# Editing a minibinder against the ribonuclease P protein component of a Lentisphaerota bacterium

Target sequence: MKREDVAGRSSRRLAFPSSRRLLAHALFQRVFAEGREAPGRFLVVWVSRSPDAGRRLGVVATKRTFHDAVDRNRAKRLIRESFRRIQHDFTDEPWELVVLARRRILEVKQPQVQDELSKLCARQGILRGSR

Starting binder: DYIEFEDIGKKLIAYAIKHYGNLEAVFEFLEVLIEVLENKDKKISEKTKKELTKLARKIMKKASSKERKQLEKELKKAFKKISQ

The two are predicted to dock like this:
């Protein structure tokens, strides 16, 4: 039996995920270049332009903010579910989105997280009708 | 006044990307910076300076001793400028 998965199989390891590098740069640029206005109560959102047609979501919940893995996984799930529910509202532009969970996210339910995610993404200009 | 932190952050990000380093520590470093920027009217505490230094060391774990010392010098200079 022959495995025909040579091309692209190792791309994840060989091509250090460009989305993470671009997302880190976007996060840095947002924090310093724009003077970081108040982030959201539950989230911080950053956007960078993707060099390809890909759209990528990075969800970050650090061990610094969420010591328990259960809490960390819950924070990530809240963000991913919120993104899933608004995913059709995003523009067609190639973008990459990083969402960082803040501690207070554990104090609210999914609809509140979704509302804030929408507001923050609208401020970044990546939602339809957010002009 | 924050120009030095911007430069340090760029160096830490570039290092983490180049060496497949600790990207979680980069995000933790940026979390602390966001907290500092949100409280720009307050002096940066010694606890926060220690936390940023510890995170920078984490990010630079695979770097040479020379590279780590150079970054720490830059970090101390940045702390000094913010305290003025």
């Amino acid at each position: 039996m022959k495995r025909e998965d040579v091309a692209g199989r190792s791309s994840r390891r060989l091509a250090f995920p460009s989305s993470r590098r671009l997302l880190a740069h976007a996060l840095f640029q947002r924090v310093f270049a724009e003077g970081r206005e108040a982030p959201g109560r539950f989230l911080v959102v950053w956007v960078s332009r993707s060099p390809d047609a890909g759209r990528r979501l990075g969800v970050v919940a650090t061990k610094r903010t969420f010591h328990d893995a259960v809490d960390r996984n819950r924070a990530k799930r809240l963000i991913r579910e919120s993104f899933r529910r608004i995913q059709h509202d995003f523009t067609d532009e190639p973008w990459e989105l990083v969402v960082l969970a803040r501690r207070r996210i554990l104090e609210v339910k999914q609809p509140q997280v979704q509302d804030e995610l929408s507001k923050l993404c609208a401020r970044q200009g990546i939602l339809r009708g957010s002009r | 006044d924050y120009i030095e932190f911007e430069d340090i952050g760029k160096k830490l990000i570039a290092y983490a990307i180049k060496h497949y380093g600790n990207l979680e520590a980069v995000f933790e470093f940026l979390e602390v910076l966001i907290e500092v920027l949100e409280n720009k009217d307050k002096k940066i505490s010694e606890k926060t300076k220690k936390e940023l230094t510890k995170l920078a060391r984490k990010i630079m774990k695979k770097a040479s001793s020379k590279e780590r010392k150079q970054l720490e010098k830059e970090l101390k200079k940045a702390f000094k400028k913010i305290s003025q």

Every structure and binding outcome here is a computed prediction, not a measurement.

## 1. E6Q/F27Y/E51K

In the starting binder, E6 rests on target F32, F27 lies against target L27 and V60, and E51 forms a salt bridge with target R64. Think of E6Q/F27Y/E51K as a large predicted downgrade to binding. No reliable pose emerges. A hydroxyl among nonpolar groups or a positive charge near R64 could be responsible, but the edits cannot be separated. The starting binder remains the best design so far.

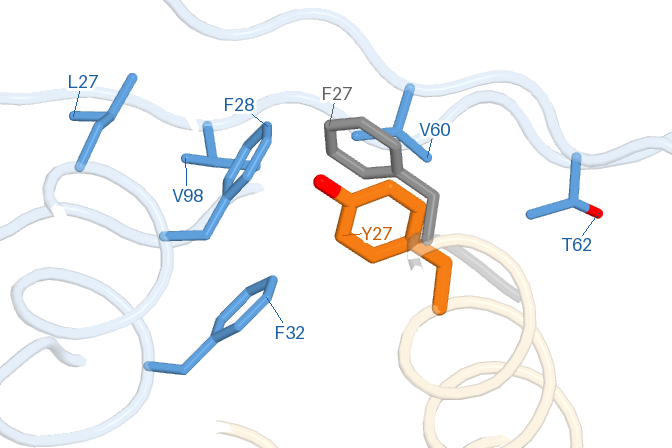
F27Y near target L27, F28 and V60, with the old side chain gray, the new one orange and target residues blue. The close-ups each come from a single predicted structure, whose polar contacts are dashed; some don't hold up in repeat predictions, and the text doesn't count them.

## 2. E28Q

Binder E28 touches target T62 and R64 and hydrogen-bonds to the R64 backbone. E28Q is flagged as probably binding more loosely than the best design so far, and is dropped. Its placement on the target is uncertain. An amide is presumably a weaker partner than a carboxylate for a backbone NH in this positively charged loop.

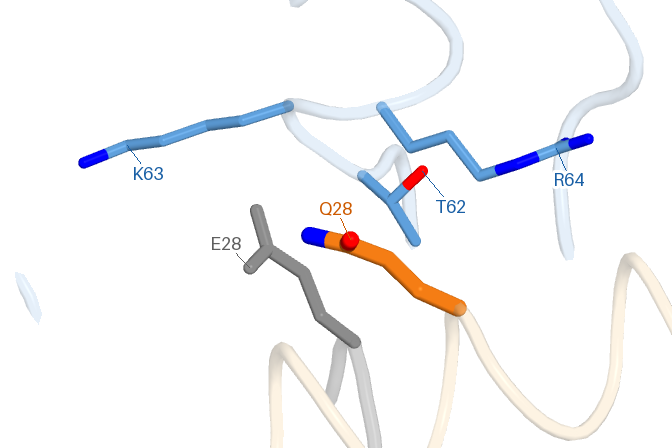
E28Q beside target T62, K63 and R64.

## 3. G9F/E28Y/V32Y

Binder G9 grazes target F28, while binder E28 and V32 both meet target R64. With G9F/E28Y/V32Y, the binder is predicted to bind much more weakly, and the edits are discarded. The model finds no convincing pose. The added rings may crowd the interface, and the carboxylate at position 28 is gone again.

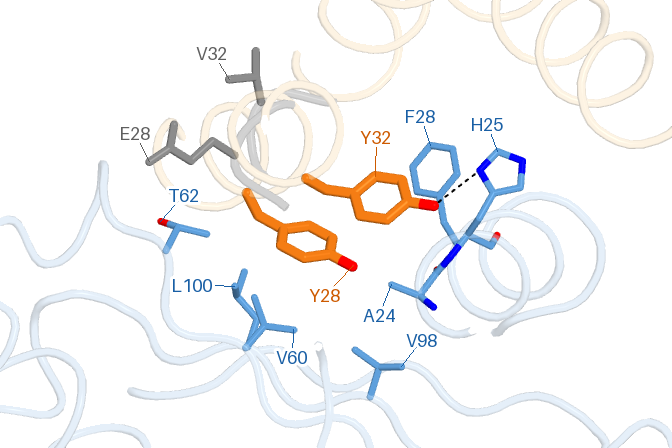
E28Y/V32Y with target F28, V60, T62 and L100.

## 4. E6M

Binder E6, in helix 1, lies against target F32. In terms of predicted binding, E6M makes the binder superior, and this becomes the best design so far. The pose shifts: M6 only brushes target E37, while binder I17 gains target H25 and binder E24 gains target T62. Removing a negative charge near E37 may let the binder settle differently, since methionine's own contact explains little.

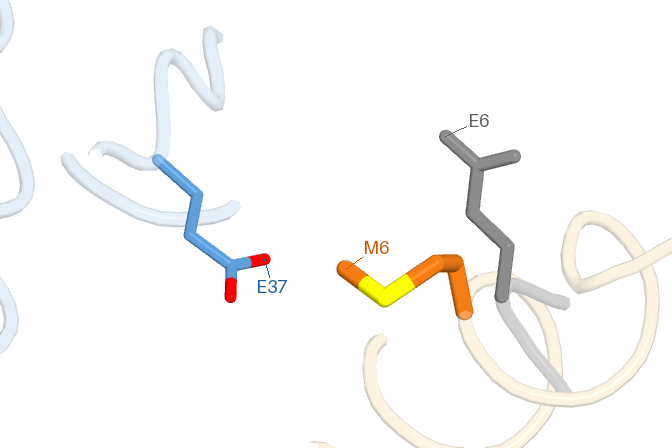
E6M near target E37, with the old binder laid onto the new pose.

## 5. A14L/I17V/E28Q

Binder A14 skims target Q29, I17 touches target H25 and Q29, and E28 bonds to the target R64 backbone. The A14L/I17V/E28Q mutant is expected to bind less avidly than the best design so far, and is set aside. L14 and V17 keep the old contacts, but Q28 loses the hydrogen bond. That loss is the likeliest cause, given design 2.

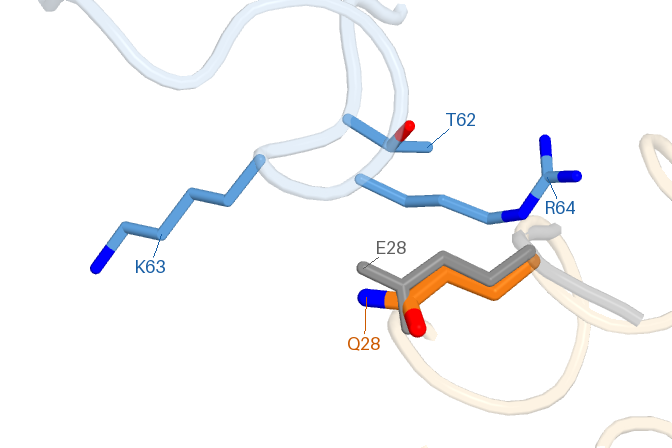
E28Q against target T62, K63 and R64.

## 6. E38T

Binder E38, in helix 2, forms a salt bridge with target R102. Once E38T is in the sequence, predicted affinity is lower, so E38 stays. T38 rests on target P39 instead, and binder F27 loses target V98. Helix 1 gains contacts with target A33 and E37, but these apparently cannot make up for the ion pair.

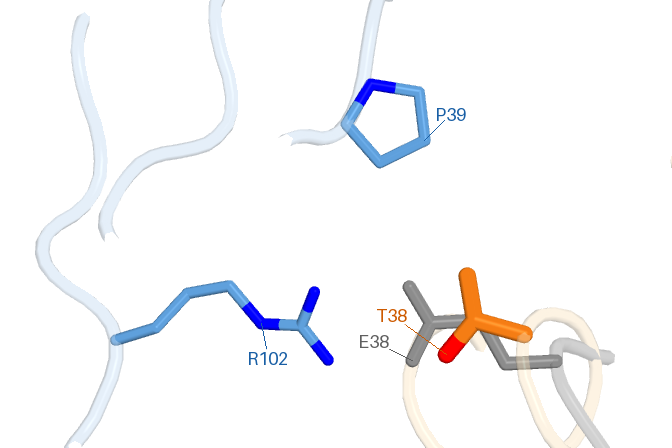
E38T beside target P39 and R102.

## 7. E38R

This edit reverses the charge of binder E38, the partner of target R102. Think of E38R as a major downgrade to predicted binding, and one that is not kept. R38 touches target P39 and sits close to R102. The pose shifts, and binder Y20, L23 and F27 lose contacts while I13 and L30 gain target F28. Repulsion between the arginines would explain why this costs more than threonine.

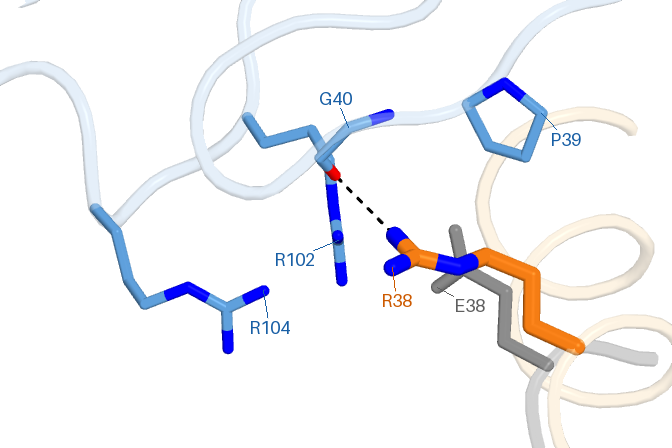
E38R near target P39, R102 and R104, with the old binder laid onto the new pose.

## 8. V26I/E28Q/E38T

Binder V26 has no lasting target contact, whereas E28 and E38 engage target R64 and R102. V26I/E28Q/E38T is flagged as probably looser than the best design so far, and is dropped. I26 gains nothing, Q28 lacks the backbone bond, and binder F27 loses target V98. T38 hydrogen-bonds to R102, but a neutral group seems a poor substitute for the charge.

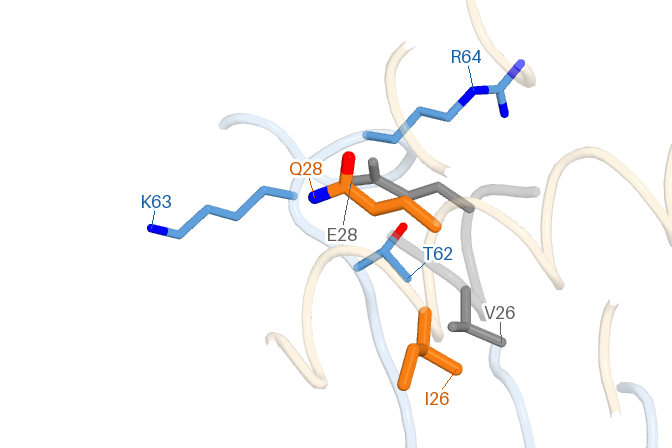
V26I/E28Q with target T62, K63 and R64.

## 9. L23I

Binder L23 sits against target H25 and F28. With L23I, the binder is predicted to bind about as strongly as the best design so far. I23 touches the same residues, suggesting that either branching pattern fits. Leucine is retained.

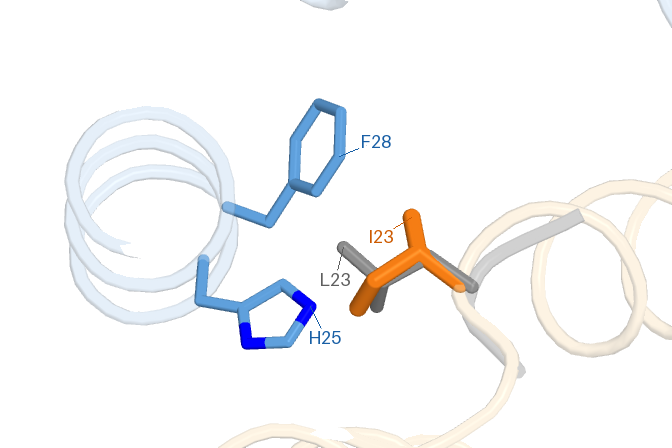
L23I beside target H25 and F28.

## 10. M6L/F27L/V32I

Binder M6 brushes target E37, binder F27 nestles among target F28, F32, V60 and V98, and binder V32 touches target R64. For predicted binding, M6L/F27L/V32I makes the binder inferior, and is not adopted. L6 and I32 preserve their contacts, but binder L27 no longer reaches target F28 or V98. Leucine probably underfills this hydrophobic pocket, although it is not tested alone.

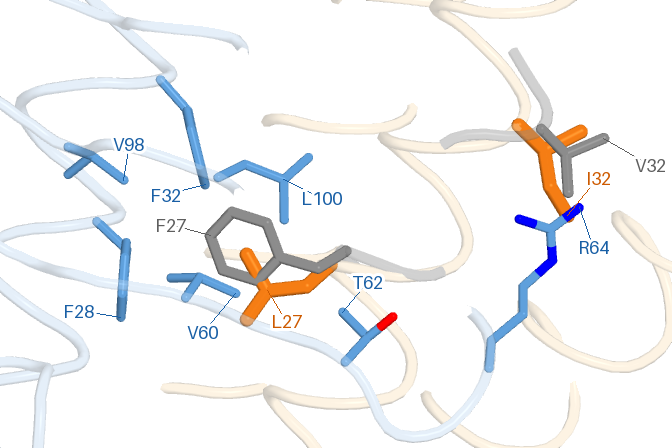
F27L/V32I with target F28, F32, V60, R64 and V98.

## 11. I17V/F27H/I34K

Binder I17 meets target H25 and Q29, F27 occupies the hydrophobic pocket, and I34 lies on target V44 and W46. The I17V/F27H/I34K mutant should, by prediction, bind far less avidly, and is discarded. No dependable pose is found. Burying polar histidine and charged lysine against nonpolar surfaces is a plausible cause.

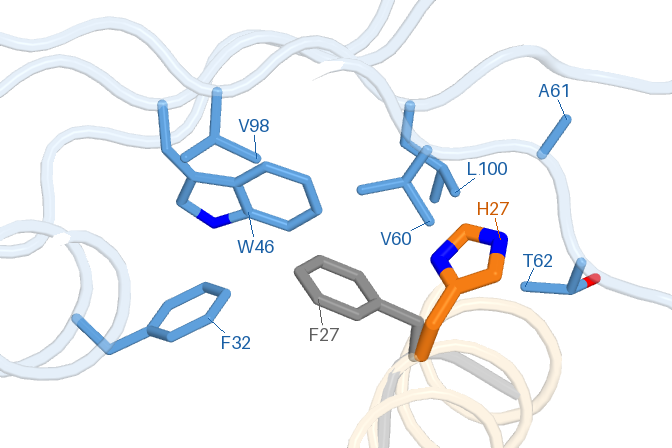
F27H near target F32, W46, V60 and V98, with the variant laid onto the earlier design's pose.

## 12. E28D

This edit shortens binder E28, which bonds to the target R64 backbone, while keeping its charge. Once E28D is in place, computed affinity falls, so glutamate stays. D28 bonds to target T62 instead. Binder E31 loses its packing on T62 and its salt bridge to R64, and binder V32 loses R64 too. Position 28 seems to need reach as well as charge.

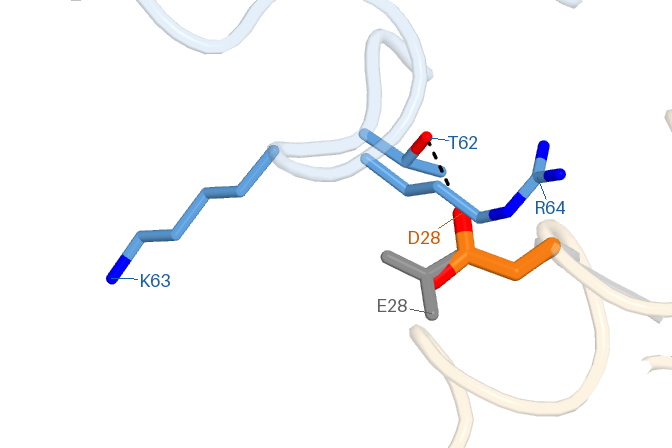
E28D beside target T62, K63 and R64.

## 13. K10Q/I13A/A14L

In helix 1, binder K10 grazes target F32, I13 rests on it, and A14 skims target Q29. Think of K10Q/I13A/A14L as a predicted upgrade to binding, giving a new best design so far.

Q10 hydrogen-bonds to the target F32 backbone, A13 keeps its contact, and L14 covers target F32 and A33. Binder M6 and I17 also engage more fully, though I34 loses target W46. The smaller residue at position 13 may let the helix approach, which would explain why L14 does more here than in design 5. No edit can be credited alone.

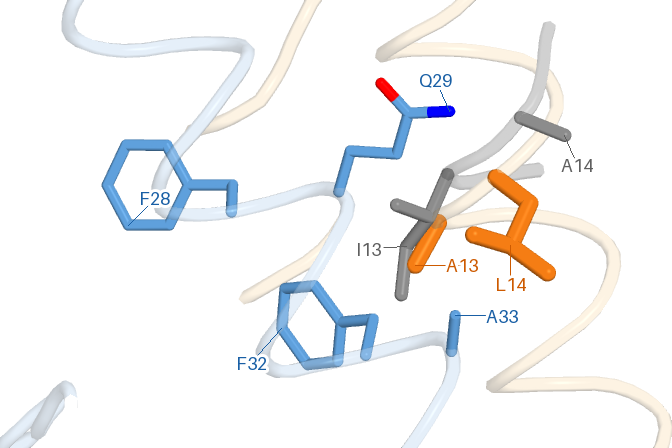
I13A/A14L with target F28, Q29, F32 and A33.

## 14. M6I/V32I/E35Q

Binder M6 now lies on target E37, binder V32 touches target R64, and binder E35 forms a salt bridge with R64. M6I/V32I/E35Q is flagged as probably much looser than the best design so far, and is dropped. I32 keeps its contact, but I6 loses hold of the target and Q35 merely brushes target R102. The missing salt bridge and helix 1 contact may both contribute.

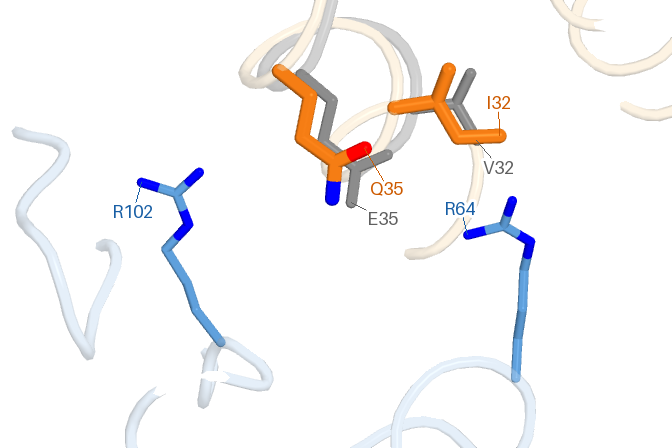
V32I/E35Q with target R64 and R102.

## 15. L14N/L30H/E35L

Binder L14 covers target F32 and A33, L30 meets target F32 and W46, and E35 pairs with target R64. With L14N/L30H/E35L, the binder is predicted to bind more weakly, so the edits are left out. H30 keeps its contacts and adds a hydrogen bond to target E37. However, N14 and binder M6 disengage, and L35 cannot form the salt bridge. These losses probably outweigh the new bond.

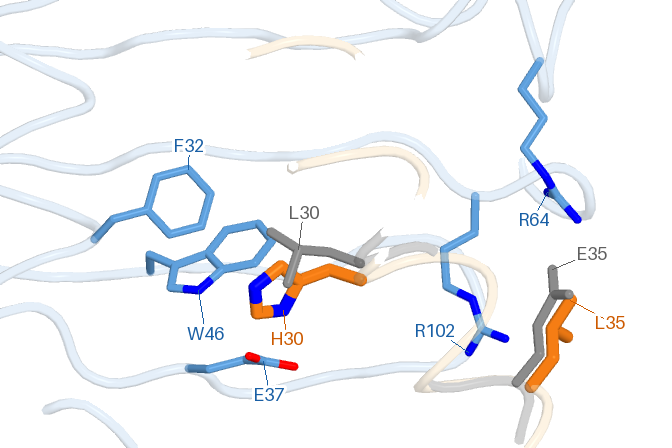
L30H/E35L with target F32, E37, W46, R64 and R102.

## 16. L14E

Here only binder L14, on target F32 and A33, changes. In terms of modelled binding, L14E makes the binder inferior, and leucine stays. E14 makes no lasting contact, and binder M6 loses target E37. As with asparagine, a polar group seems unable to hold helix 1 against this nonpolar patch.

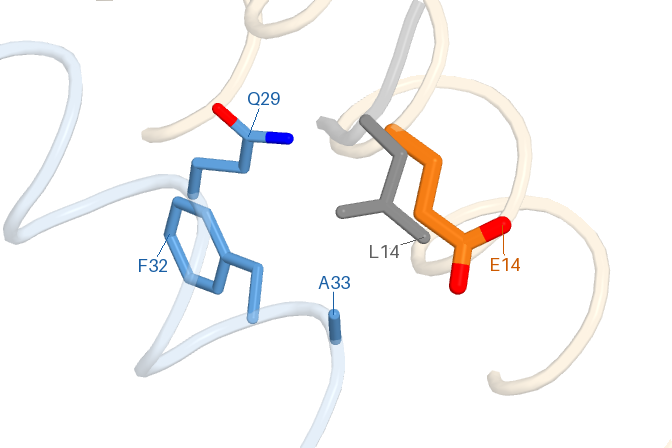
L14E near target Q29, F32 and A33.

## 17. I17V/K80A/I82A

Binder I17 touches target H25, F28, Q29 and F32, while K80 and I82, in helix 4, have no stable target contact. The I17V/K80A/I82A mutant is expected to bind more avidly, and becomes the best design so far. V17 keeps those contacts and adds a hydrogen bond from its backbone to H25, and binder V26 now reaches target F32. Valine may allow a closer fit, but it also appears in two weaker designs, and the alanines could act indirectly.

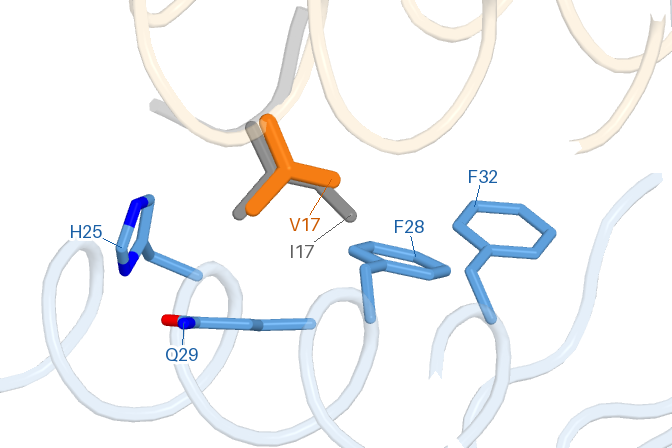
I17V among target H25, F28, Q29 and F32.

## 18. L23I

Binder L23 now touches only target F28. Once L23I is in the sequence, predicted affinity is essentially unchanged, and leucine is retained. I23 keeps the contact, again suggesting tolerance for either isomer.

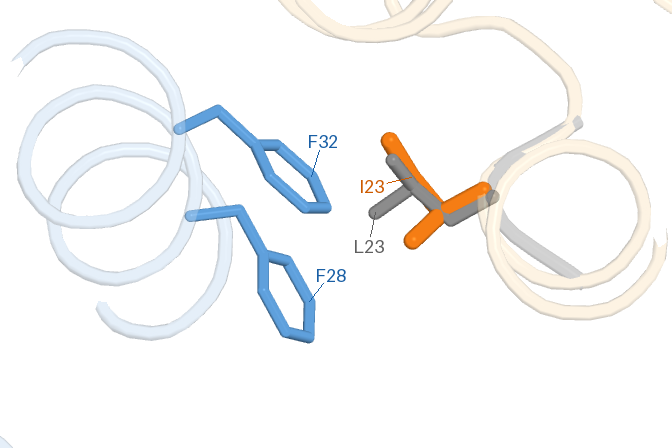
L23I near target F28 and F32.

## The final design

The best design overall is design 17, which carries E6M/K10Q/I13A/A14L/I17V/K80A/I82A. It has a confidently modelled interface and is predicted to bind far better than the starting binder.

Final binder: DYIEFMDIGQKLALYAVKHYGNLEAVFEFLEVLIEVLENKDKKISEKTKKELTKLARKIMKKASSKERKQLEKELKKAFAKASQ

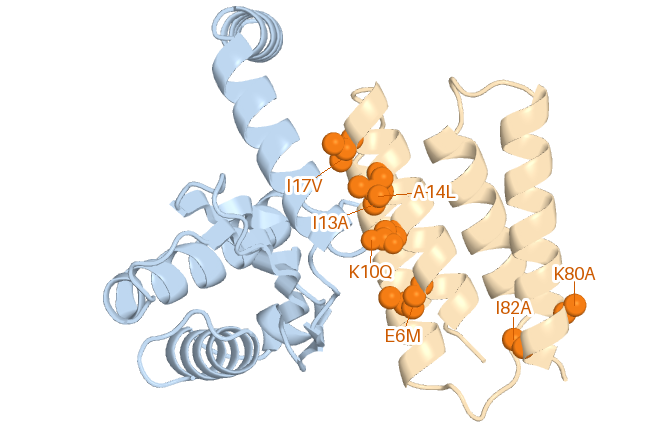
The final complex, with the target pale blue, the binder pale orange and the side chains that differ from the start as orange spheres.

## What this target wants from a binder

The predictions favor acidic side chains facing the target's basic loops. Binder E28 bonds to the target R64 backbone, binder E31, E35 and E51 pair with the R64 side chain, and binder E38 pairs with target R102. Single edits support positions 28 and 38 most directly: avoid neutralizing either, shortening the first or, above all, making the second positive.

They also favor a hydrophobic center, with binder F27 among target F28, F32, W46, V60, V98 and L100, flanked by binder L30 and I34. Designs with smaller or more polar residues at these positions fare worse, though always alongside other edits. Binder position 23 accepts leucine or isoleucine.

Finally, they favor a close fit of binder helix 1 along the target helix from H25 to A33. That means methionine over glutamate at position 6 and leucine over polar residues at 14, together with Q10, a small A13 and a compact V17, whose individual contributions remain unresolved.